Side-chain changes in a minibinder against a LuxR family regulator

The target was a LuxR family two component transcriptional regulator.

Target sequence: MEQPVRVIIADDHEAVRSGVAAILGADDGIEVVAEAENGFDALAACHRERPDVALIDLRMPGTDGVWATERITAETATRVLVLTTYDSGDLIASALAAGAHGYLLKSTGGSDLIDAVHHVAADRHVLDPAVAGSVIAGFAAAQRASSAGGSGGPGGAGSGPGSPAGLADLTPRERQVLELLVAGMSNQQIADELHIGLTTVKTHVGSLYAKSGAGSRVQLAALGASAI

Starting binder sequence: SRHRDLEDIQQAQTALFQYMTIMLEMERAGRAQSLSPEDRQILRFFRRNLRALARRLSRNPLRRGRQFYRAVRALIRFIESVLRQ

Predicted complex (target, then binder):
Amino acid sequence: MEQPVRVIIADDHEAVRSGVAAILGADDGIEVVAEAENGFDALAACHRERPDVALIDLRMPGTDGVWATERITAETATRVLVLTTYDSGDLIASALAAGAHGYLLKSTGGSDLIDAVHHVAADRHVLDPAVAGSVIAGFAAAQRASSAGGSGGPGGAGSGPGSPAGLADLTPRERQVLELLVAGMSNQQIADELHIGLTTVKTHVGSLYAKSGAGSRVQLAALGASAI
Amino acid sequence: SRHRDLEDIQQAQTALFQYMTIMLEMERAGRAQSLSPEDRQILRFFRRNLRALARRLSRNPLRRGRQFYRAVRALIRFIESVLRQ
């Protein structure tokens, strides 16, 4: 019998926490191990309980959910699944930048929430299409509001420890794997596409991490898109 | 097949996540307002992959397939608008 996915729920509304806990409790593969009303308590619960997944509301008092997402991601192995209502694309984009692994609307049906928890625990990204639309609309609004000179400082974003130059000398198979990874395929999809074993794909992905110095799959995809 | 249809949805989900994250990093670095030739090449690569996904999703009979089709199309249109500048 596999161990259940251990989850915390962070939202400042008791009714939301209770509803989410009830939905997740219908699945024997999920265990809610703590609840929190704010970002500080969410971070503390993640350190204490070491859950697999933290369900985080973006708008919590005292500290916002973006702050909690960044700290949990930086300080623990817990993966953050954001639950949101109708937040602006800017707030959702900030949570993306903070390292959230998945995004759902609070109106998401119970079976979809359960599935999302399992996917995020398995290191898969989850994204409600409506949330994607909000982020895209936020990009467009930011571009229109941004006149010349409205940019953030250099040095604060995007420049991870990895380097595209590390990807200059790929084997042909590594290049194939990288292209499919950038196209959004999972390791299993890459294995199926190239007609090779999953273990072989994992080895190639490991080599791509080592050559690039990337710290995450998204960072590897960014460096790969730059290099190919 | 239903297996292929679900795989296309999963690929769309991952691609949207990756591409939006990367484009956000470009925006935060101030690169989105004055794209380098390298950044433009990255966006053309994303557009190509998204167009291929959109073609497969347009034939996807699942409700989630149609929802992702619309999101992928919206990102394509945004990338095209950026590239026109």
């Amino acid at each position: 019998m596999e161990q259940p996915v251990r989850v915390i729920i962070a939202d400042d509304h008791e009714a939301v926490r209770s509803g989410v806990a009830a939905i997740l409790g219908a699945d024997d593969g999920i265990e809610v191990v703590a609840e929190a009303e704010n970002g500080f308590d969410a971070l503390a619960a993640c350190h204490r309980e070491r859950p697999d997944v933290a369900l985080i509301d973006l708008r919590m008092p005292g500290t916002d959910g973006v702050w909690a997402t960044e700290r949990i991601t930086a300080e623990t192995a817990t993966r953050v699944l954001v639950l949101t209502t109708y937040d602006s694309g800017d707030l959702i984009a900030s949570a993306l930048a903070a390292g959230a692994h998945g995004y759902l609307l609070k109106s998401t049906g119970g079976s979809d929430l359960i599935d999302a928890v399992h996917h995020v625990a398995a290191d898969r990204h989850v994204l409600d299409p409506a949330v994607a639309g909000s982020v895209i609309a936020g990009f467009a609004a930011a571009q229109r509001a941004s006149s010349a000179g409205g940019s953030g400082g250099p040095g604060g974003a995007g420049s991870g420890p990895g380097s595209p130059a590390g990807l200059a000398d790929l084997t042909p198979r590594e290049r194939q794997v990288l292209e499919l990874l950038v196209a959004g395929m999972s390791n299993q999809q890459i294995a199926d596409e190239l007609h090779i074993g999953l273990t072989t794909v994992k080895t190639h992905v490991g080599s791509l991490y080592a050559k690039s110095g990337a710290g995450s799959r998204v960072q590897l995809a960014a460096l790969g898109a730059s290099a190919i | 097949s239903r297996h292929r249809d679900l795989e296309d949805i999963q690929q769309a989900q991952t691609a949207l996540f990756q591409y939006m994250t990367i484009m956000l990093e470009m925006e935060r670095a101030g690169r989105a307002q004055s794209l380098s030739p390298e950044d433009r090449q990255i966006l053309r690569f994303f557009r190509r992959n998204l167009r291929a996904l959109a073609r497969r999703l347009s034939r996807n009979p699942l409700r989630r397939g149609r929802q992702f089709y619309r999101a992928v199309r919206a990102l394509i249109r945004f990338i095209e608008s950026v590239l026109r500048q």

All structures and binding effects described here were predicted by computation, and none was measured in a laboratory.

1. F17D changed a residue in binder helix 1 that lay against target L96, H101, Y103, H125 and V218. With F17D, the binder was predicted to grip the target worse than the starting template did. No reliable pose emerged, probably because a carboxylate is costly to bury in this largely nonpolar patch.

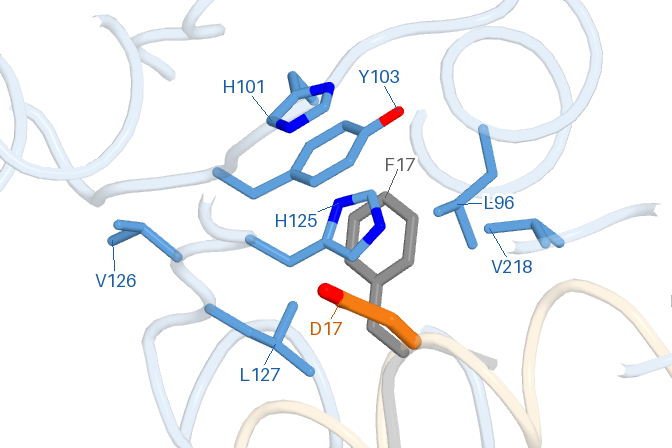
F17D laid onto the template's pose, with the old side chain gray, the new one orange and target residues, including L96, Y103 and H125, blue. In every panel, a dashed line is a polar contact in that particular model; only those that persist from model to model count as bonds in the text.

2. M20Y replaced a helix 1 methionine nestled among target L127, A132, V135, I136 and F139. Owing to M20Y, the modelled complex weakened. The binder could not be placed with confidence, suggesting that a rigid ring with a polar tip fitted this hydrophobic pocket poorly.

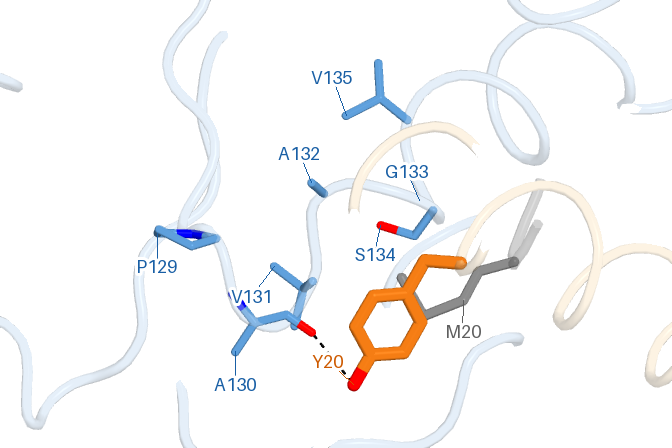
M20Y with target P129, A132 and V135.

3. F68R altered the helix 3 residue resting on target P129. The F68R variant was predicted to be a far weaker binder than the template. Its pose was uncertain. Aromatic rings stack well on proline, and a flexible, charged chain was probably a poor substitute.

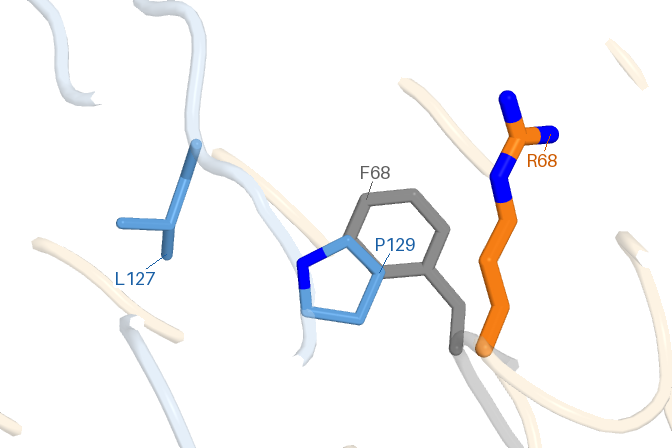
F68R laid onto the template's pose, with target L127 and P129.

4. F17I exchanged the helix 1 ring beside target L96, H101, Y103, H125 and V218 for a branched aliphatic group. Predicted binding went up, and this variant became the template. I17 touched target Y103, H125 and L127. Binder T14, L16 and F78 gained contacts with target H125, L127 and Q143, respectively, while binder M20 lost L127. A smaller residue that remained hydrophobic may have let its neighbours settle closer.

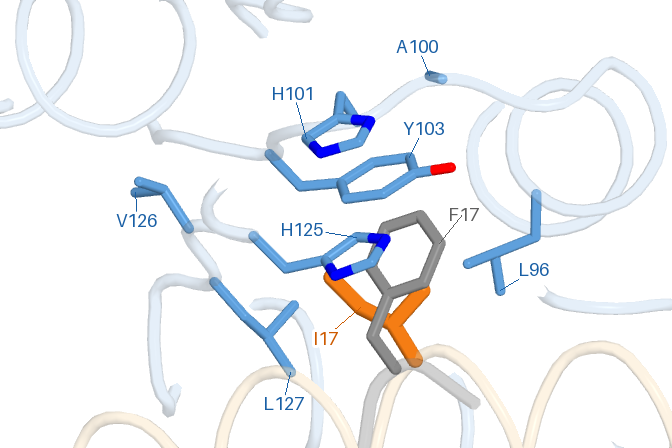
F17I with target Y103, H125 and L127.

5. Q13W removed a helix 1 glutamine that touched target V126 and L127 and hydrogen-bonded to the L127 backbone. With Q13W, the predicted grip was far worse. No dependable pose was found, perhaps because the bulky indole could not reproduce the amide's hydrogen bond.

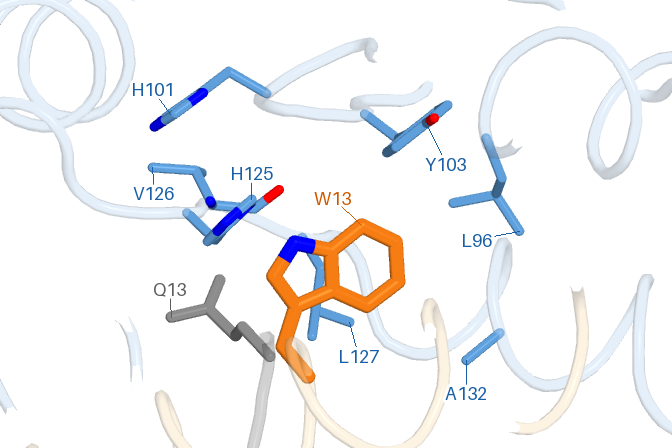
Q13W with target H125, V126 and L127.

6. M23I changed a helix 1 residue lying against target F139. Owing to M23I, the modelled complex strengthened, and the change was carried forward. I23 kept that contact, and binder E27 also reached F139. The less flexible isoleucine may have offered the ring a firmer surface.

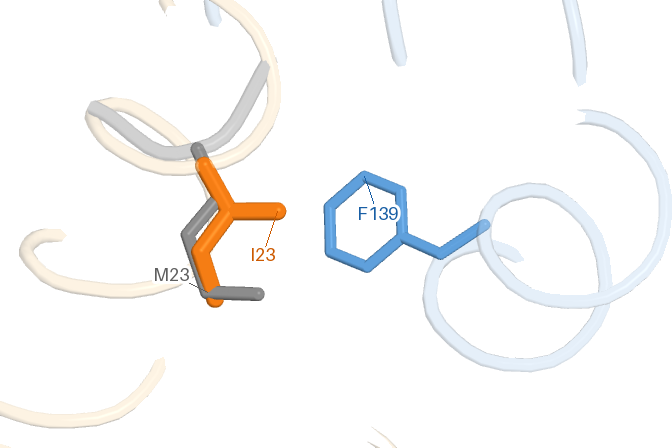
M23I with target F139.

7. F68M replaced the helix 3 ring that now touched target L127 and P129. The F68M variant was a weaker predicted binder than the template. It adopted a different pose, with M68 against target A22, suggesting that hydrophobicity without a ring was insufficient at the original site.

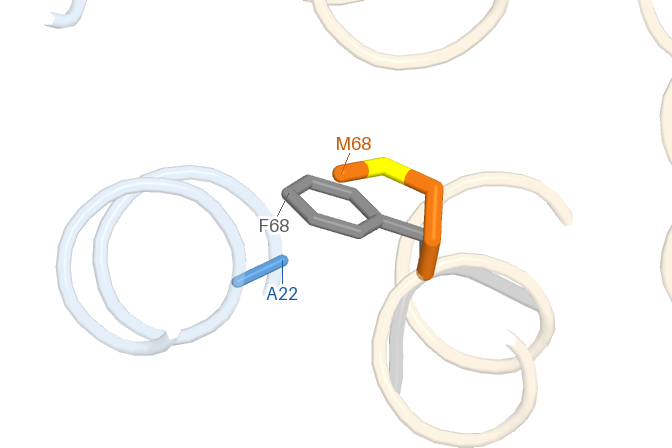
F68M with target A22, the old binder laid onto the new pose.

8. Y19K changed a helix 1 tyrosine that leaned on target V182 and hydrogen-bonded to its backbone. Computed binding went down. The binder sat differently, and K19 found no consistent partner. Lysine can donate hydrogen bonds, but probably lacked the rigidity and nonpolar face that held tyrosine there.

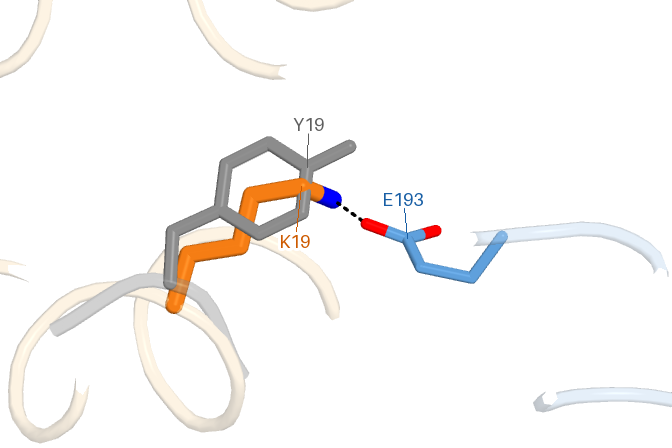
Y19K with target E193, the old binder laid onto the new pose.

9. A71Y enlarged a helix 3 residue that only grazed target A132 and I136. With A71Y, the binder was predicted to grip worse. Y71 reached target P129, A132 and G133, and binder F45 gained target A225, but binder R28 lost a hydrogen bond to target S94. Despite the added contacts, the ring may have disturbed the fit elsewhere.

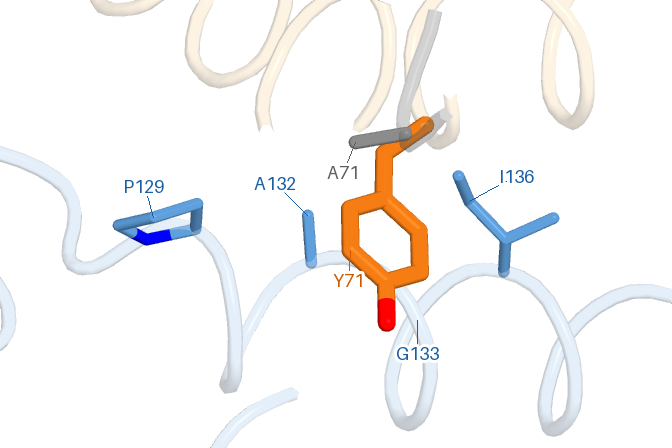
A71Y with target P129, A132, G133 and I136.

10. Q13R put a charge on helix 1 where glutamine touched target L127 and bonded to its backbone. Owing to Q13R, the modelled complex weakened greatly. R13 met target G110 in a different pose. As with tryptophan, a larger side chain seemed unable to match glutamine's bonding geometry.

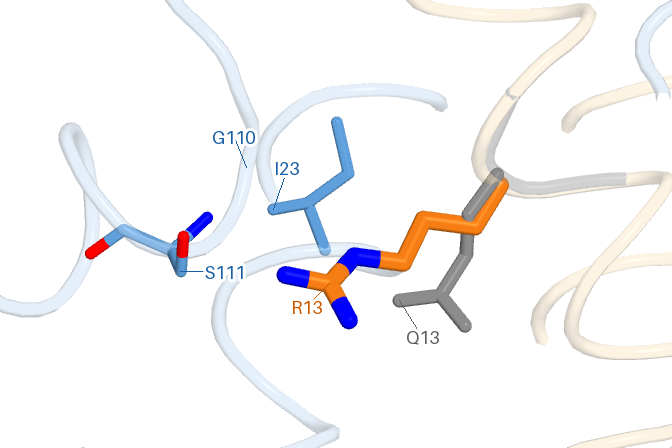
Q13R with target I23, G110 and S111, the old binder laid onto the new pose.

11. Q18I replaced a helix 1 glutamine that hydrogen-bonded to the backbone of target L181 and touched V218 and A221. The Q18I variant was predicted to bind more strongly than the template and took its place. I18 lost the hydrogen bond but kept both nonpolar neighbours, which probably suited a hydrocarbon better than an amide.

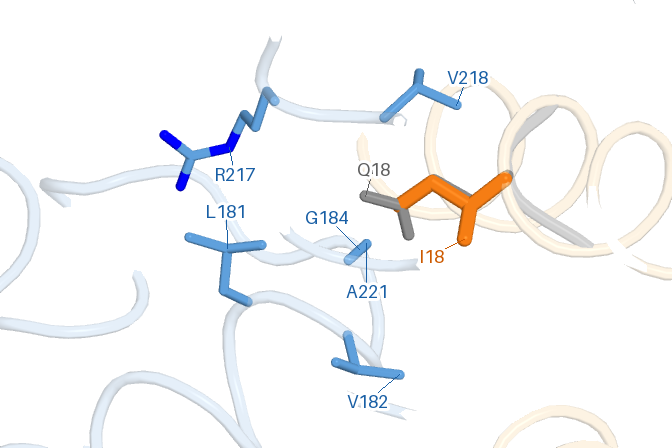
Q18I with target L181, V218 and A221.

12. A71N introduced an amide where the helix 3 alanine brushed target A132 and I136. Predicted binding fell sharply, and no trustworthy pose remained. Since the larger tyrosine had cost less, size alone seemed an unlikely cause. Burying an unpartnered polar group may have added to the penalty.

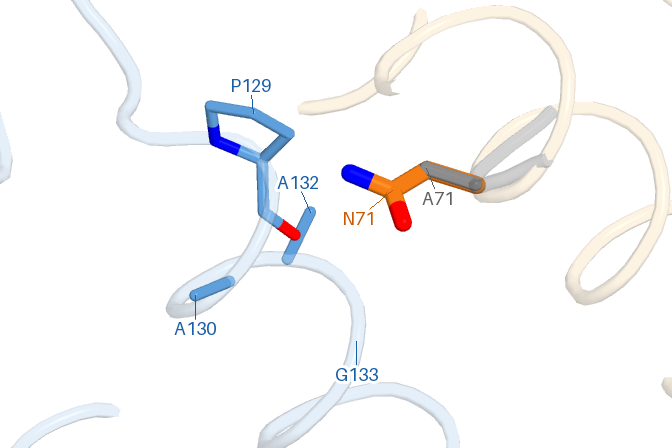
A71N laid onto the template's pose, with target P129, A132 and G133.

13. I18A shortened the helix 1 residue covering target V218 and A221. With I18A, the computed grip was far worse. A18 scarcely reached either, and binder Q33 lost its hydrogen bond to target S146. The position apparently needed enough bulk to span the gap.

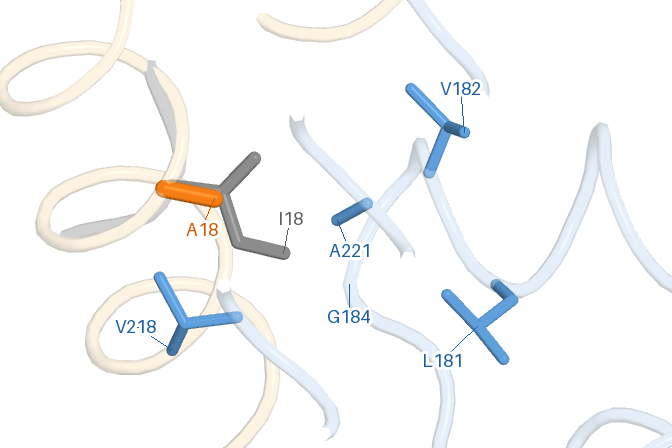
I18A with target V218 and A221.

14. M20L changed the helix 1 methionine then surrounded by target L96, L127, A132, V135, I136 and F139. The modelled complex held about as well as before, and the template kept methionine. L20 lost target L96 and L127 but retained the rest, suggesting that an aliphatic chain of similar size filled the pocket adequately.

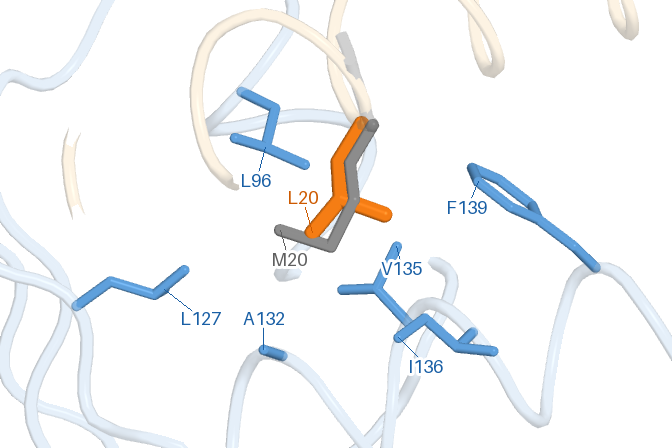
M20L with target A132, V135, I136 and F139.

15. F68Y added a hydroxyl to the helix 3 ring on target P129. The F68Y variant was about equal to the template in predicted binding and was not carried forward. Y68 touched target L127 and P129 and hydrogen-bonded to the L127 backbone. The ring seemed to be what mattered, with the new bond perhaps only repaying the cost of shedding water.

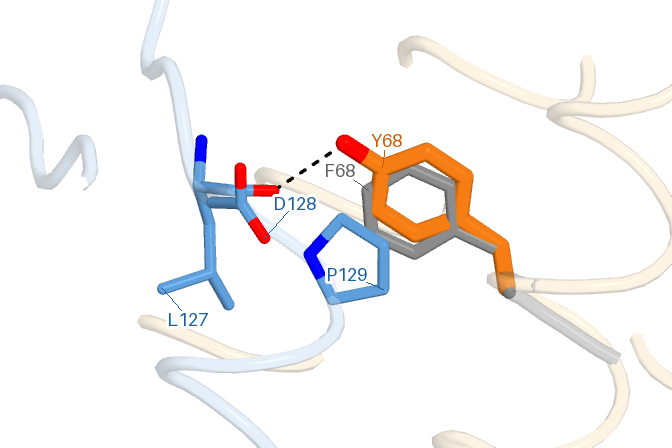
F68Y with target L127, D128 and P129.

16. Q10K replaced a helix 1 glutamine that lay along target R124 and hydrogen-bonded to the H125 backbone. Predicted binding dropped steeply. The pose changed, leaving K10 in faint contact with target G184. Both the lost bond and repulsion from R124 may have contributed.

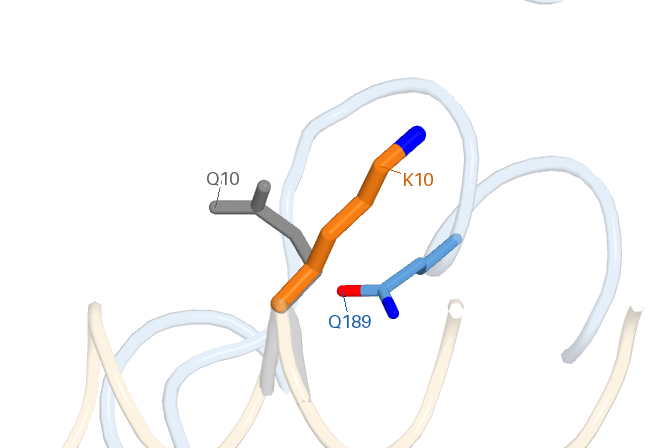
Q10K with target Q189, the old binder laid onto the new pose.

17. F45V trimmed a helix 2 residue touching target V182 and I228. With F45V, the binder was predicted to grip better, and it became the template. V45 met target A225 and I228. Binder E7 traded packing against target Q189 for an added hydrogen bond, and binder I22 gained target V218 and A221. Binder I18 and Y19 lost their packing against target A221 and V182, respectively. The smaller side chain may have allowed a better overall seating.

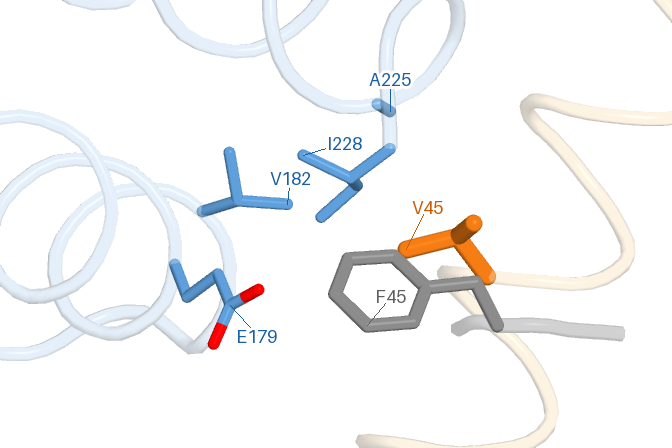
F45V with target V182, A225 and I228.

18. L75D placed an acid where a helix 3 leucine contacted target I136 and F139. Owing to L75D, the modelled complex became far weaker. D75 made no lasting contact, the pose shifted, and binder E7 and T14 lost hydrogen bonds to target Q189 and H125, respectively. A charge facing this hydrophobic surface probably unsettled the wider interface.

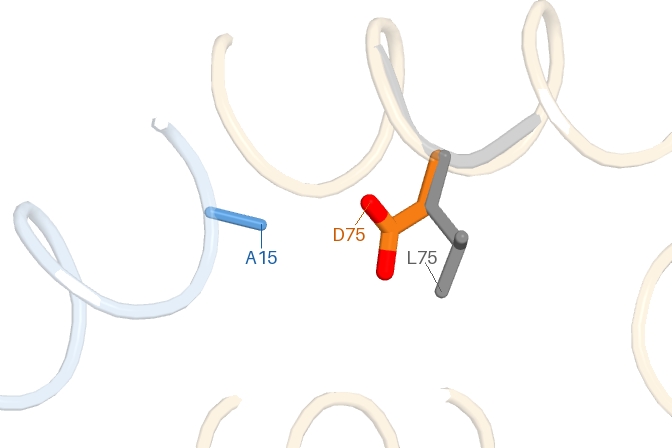
L75D with target A15, the old binder laid onto the new pose.

The best design was variant 17, carrying F17I+Q18I+M23I+F45V. Its predicted binding was far better than that of the start, and its interface was modelled with confidence.

Final binder sequence: SRHRDLEDIQQAQTALIIYMTIILEMERAGRAQSLSPEDRQILRVFRRNLRALARRLSRNPLRRGRQFYRAVRALIRFIESVLRQ

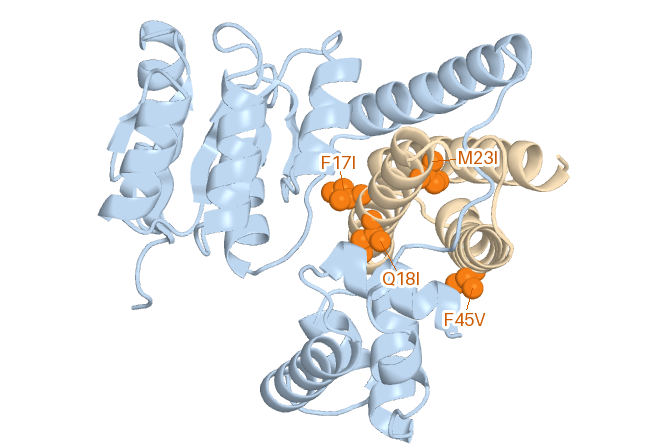
The final complex, with the target pale blue, the binder pale orange and side chains that differ from the start as orange spheres.

The predictions favored medium-sized hydrophobic side chains along binder helix 1. Isoleucine suited position 17 against target Y103, H125 and L127, position 18 near target V218, and position 23 against target F139. Methionine or leucine served at 20. On the other helices, they favored valine at 45 beside target A225 and I228, an aromatic ring at 68 on target P129, alanine at 71, and leucine at 75 against target I136 and F139.

They also favored keeping binder Q10, Q13 and Y19, which hydrogen-bonded to the target backbone at H125, L127 and V182, respectively. The changes to avoid, by these predictions, were positive charges at those positions, the charged replacements at 17, 68 and 75, large rings at 13, 20 and 71, an amide at 71, loss of the ring at 68, and shortening 18 to alanine.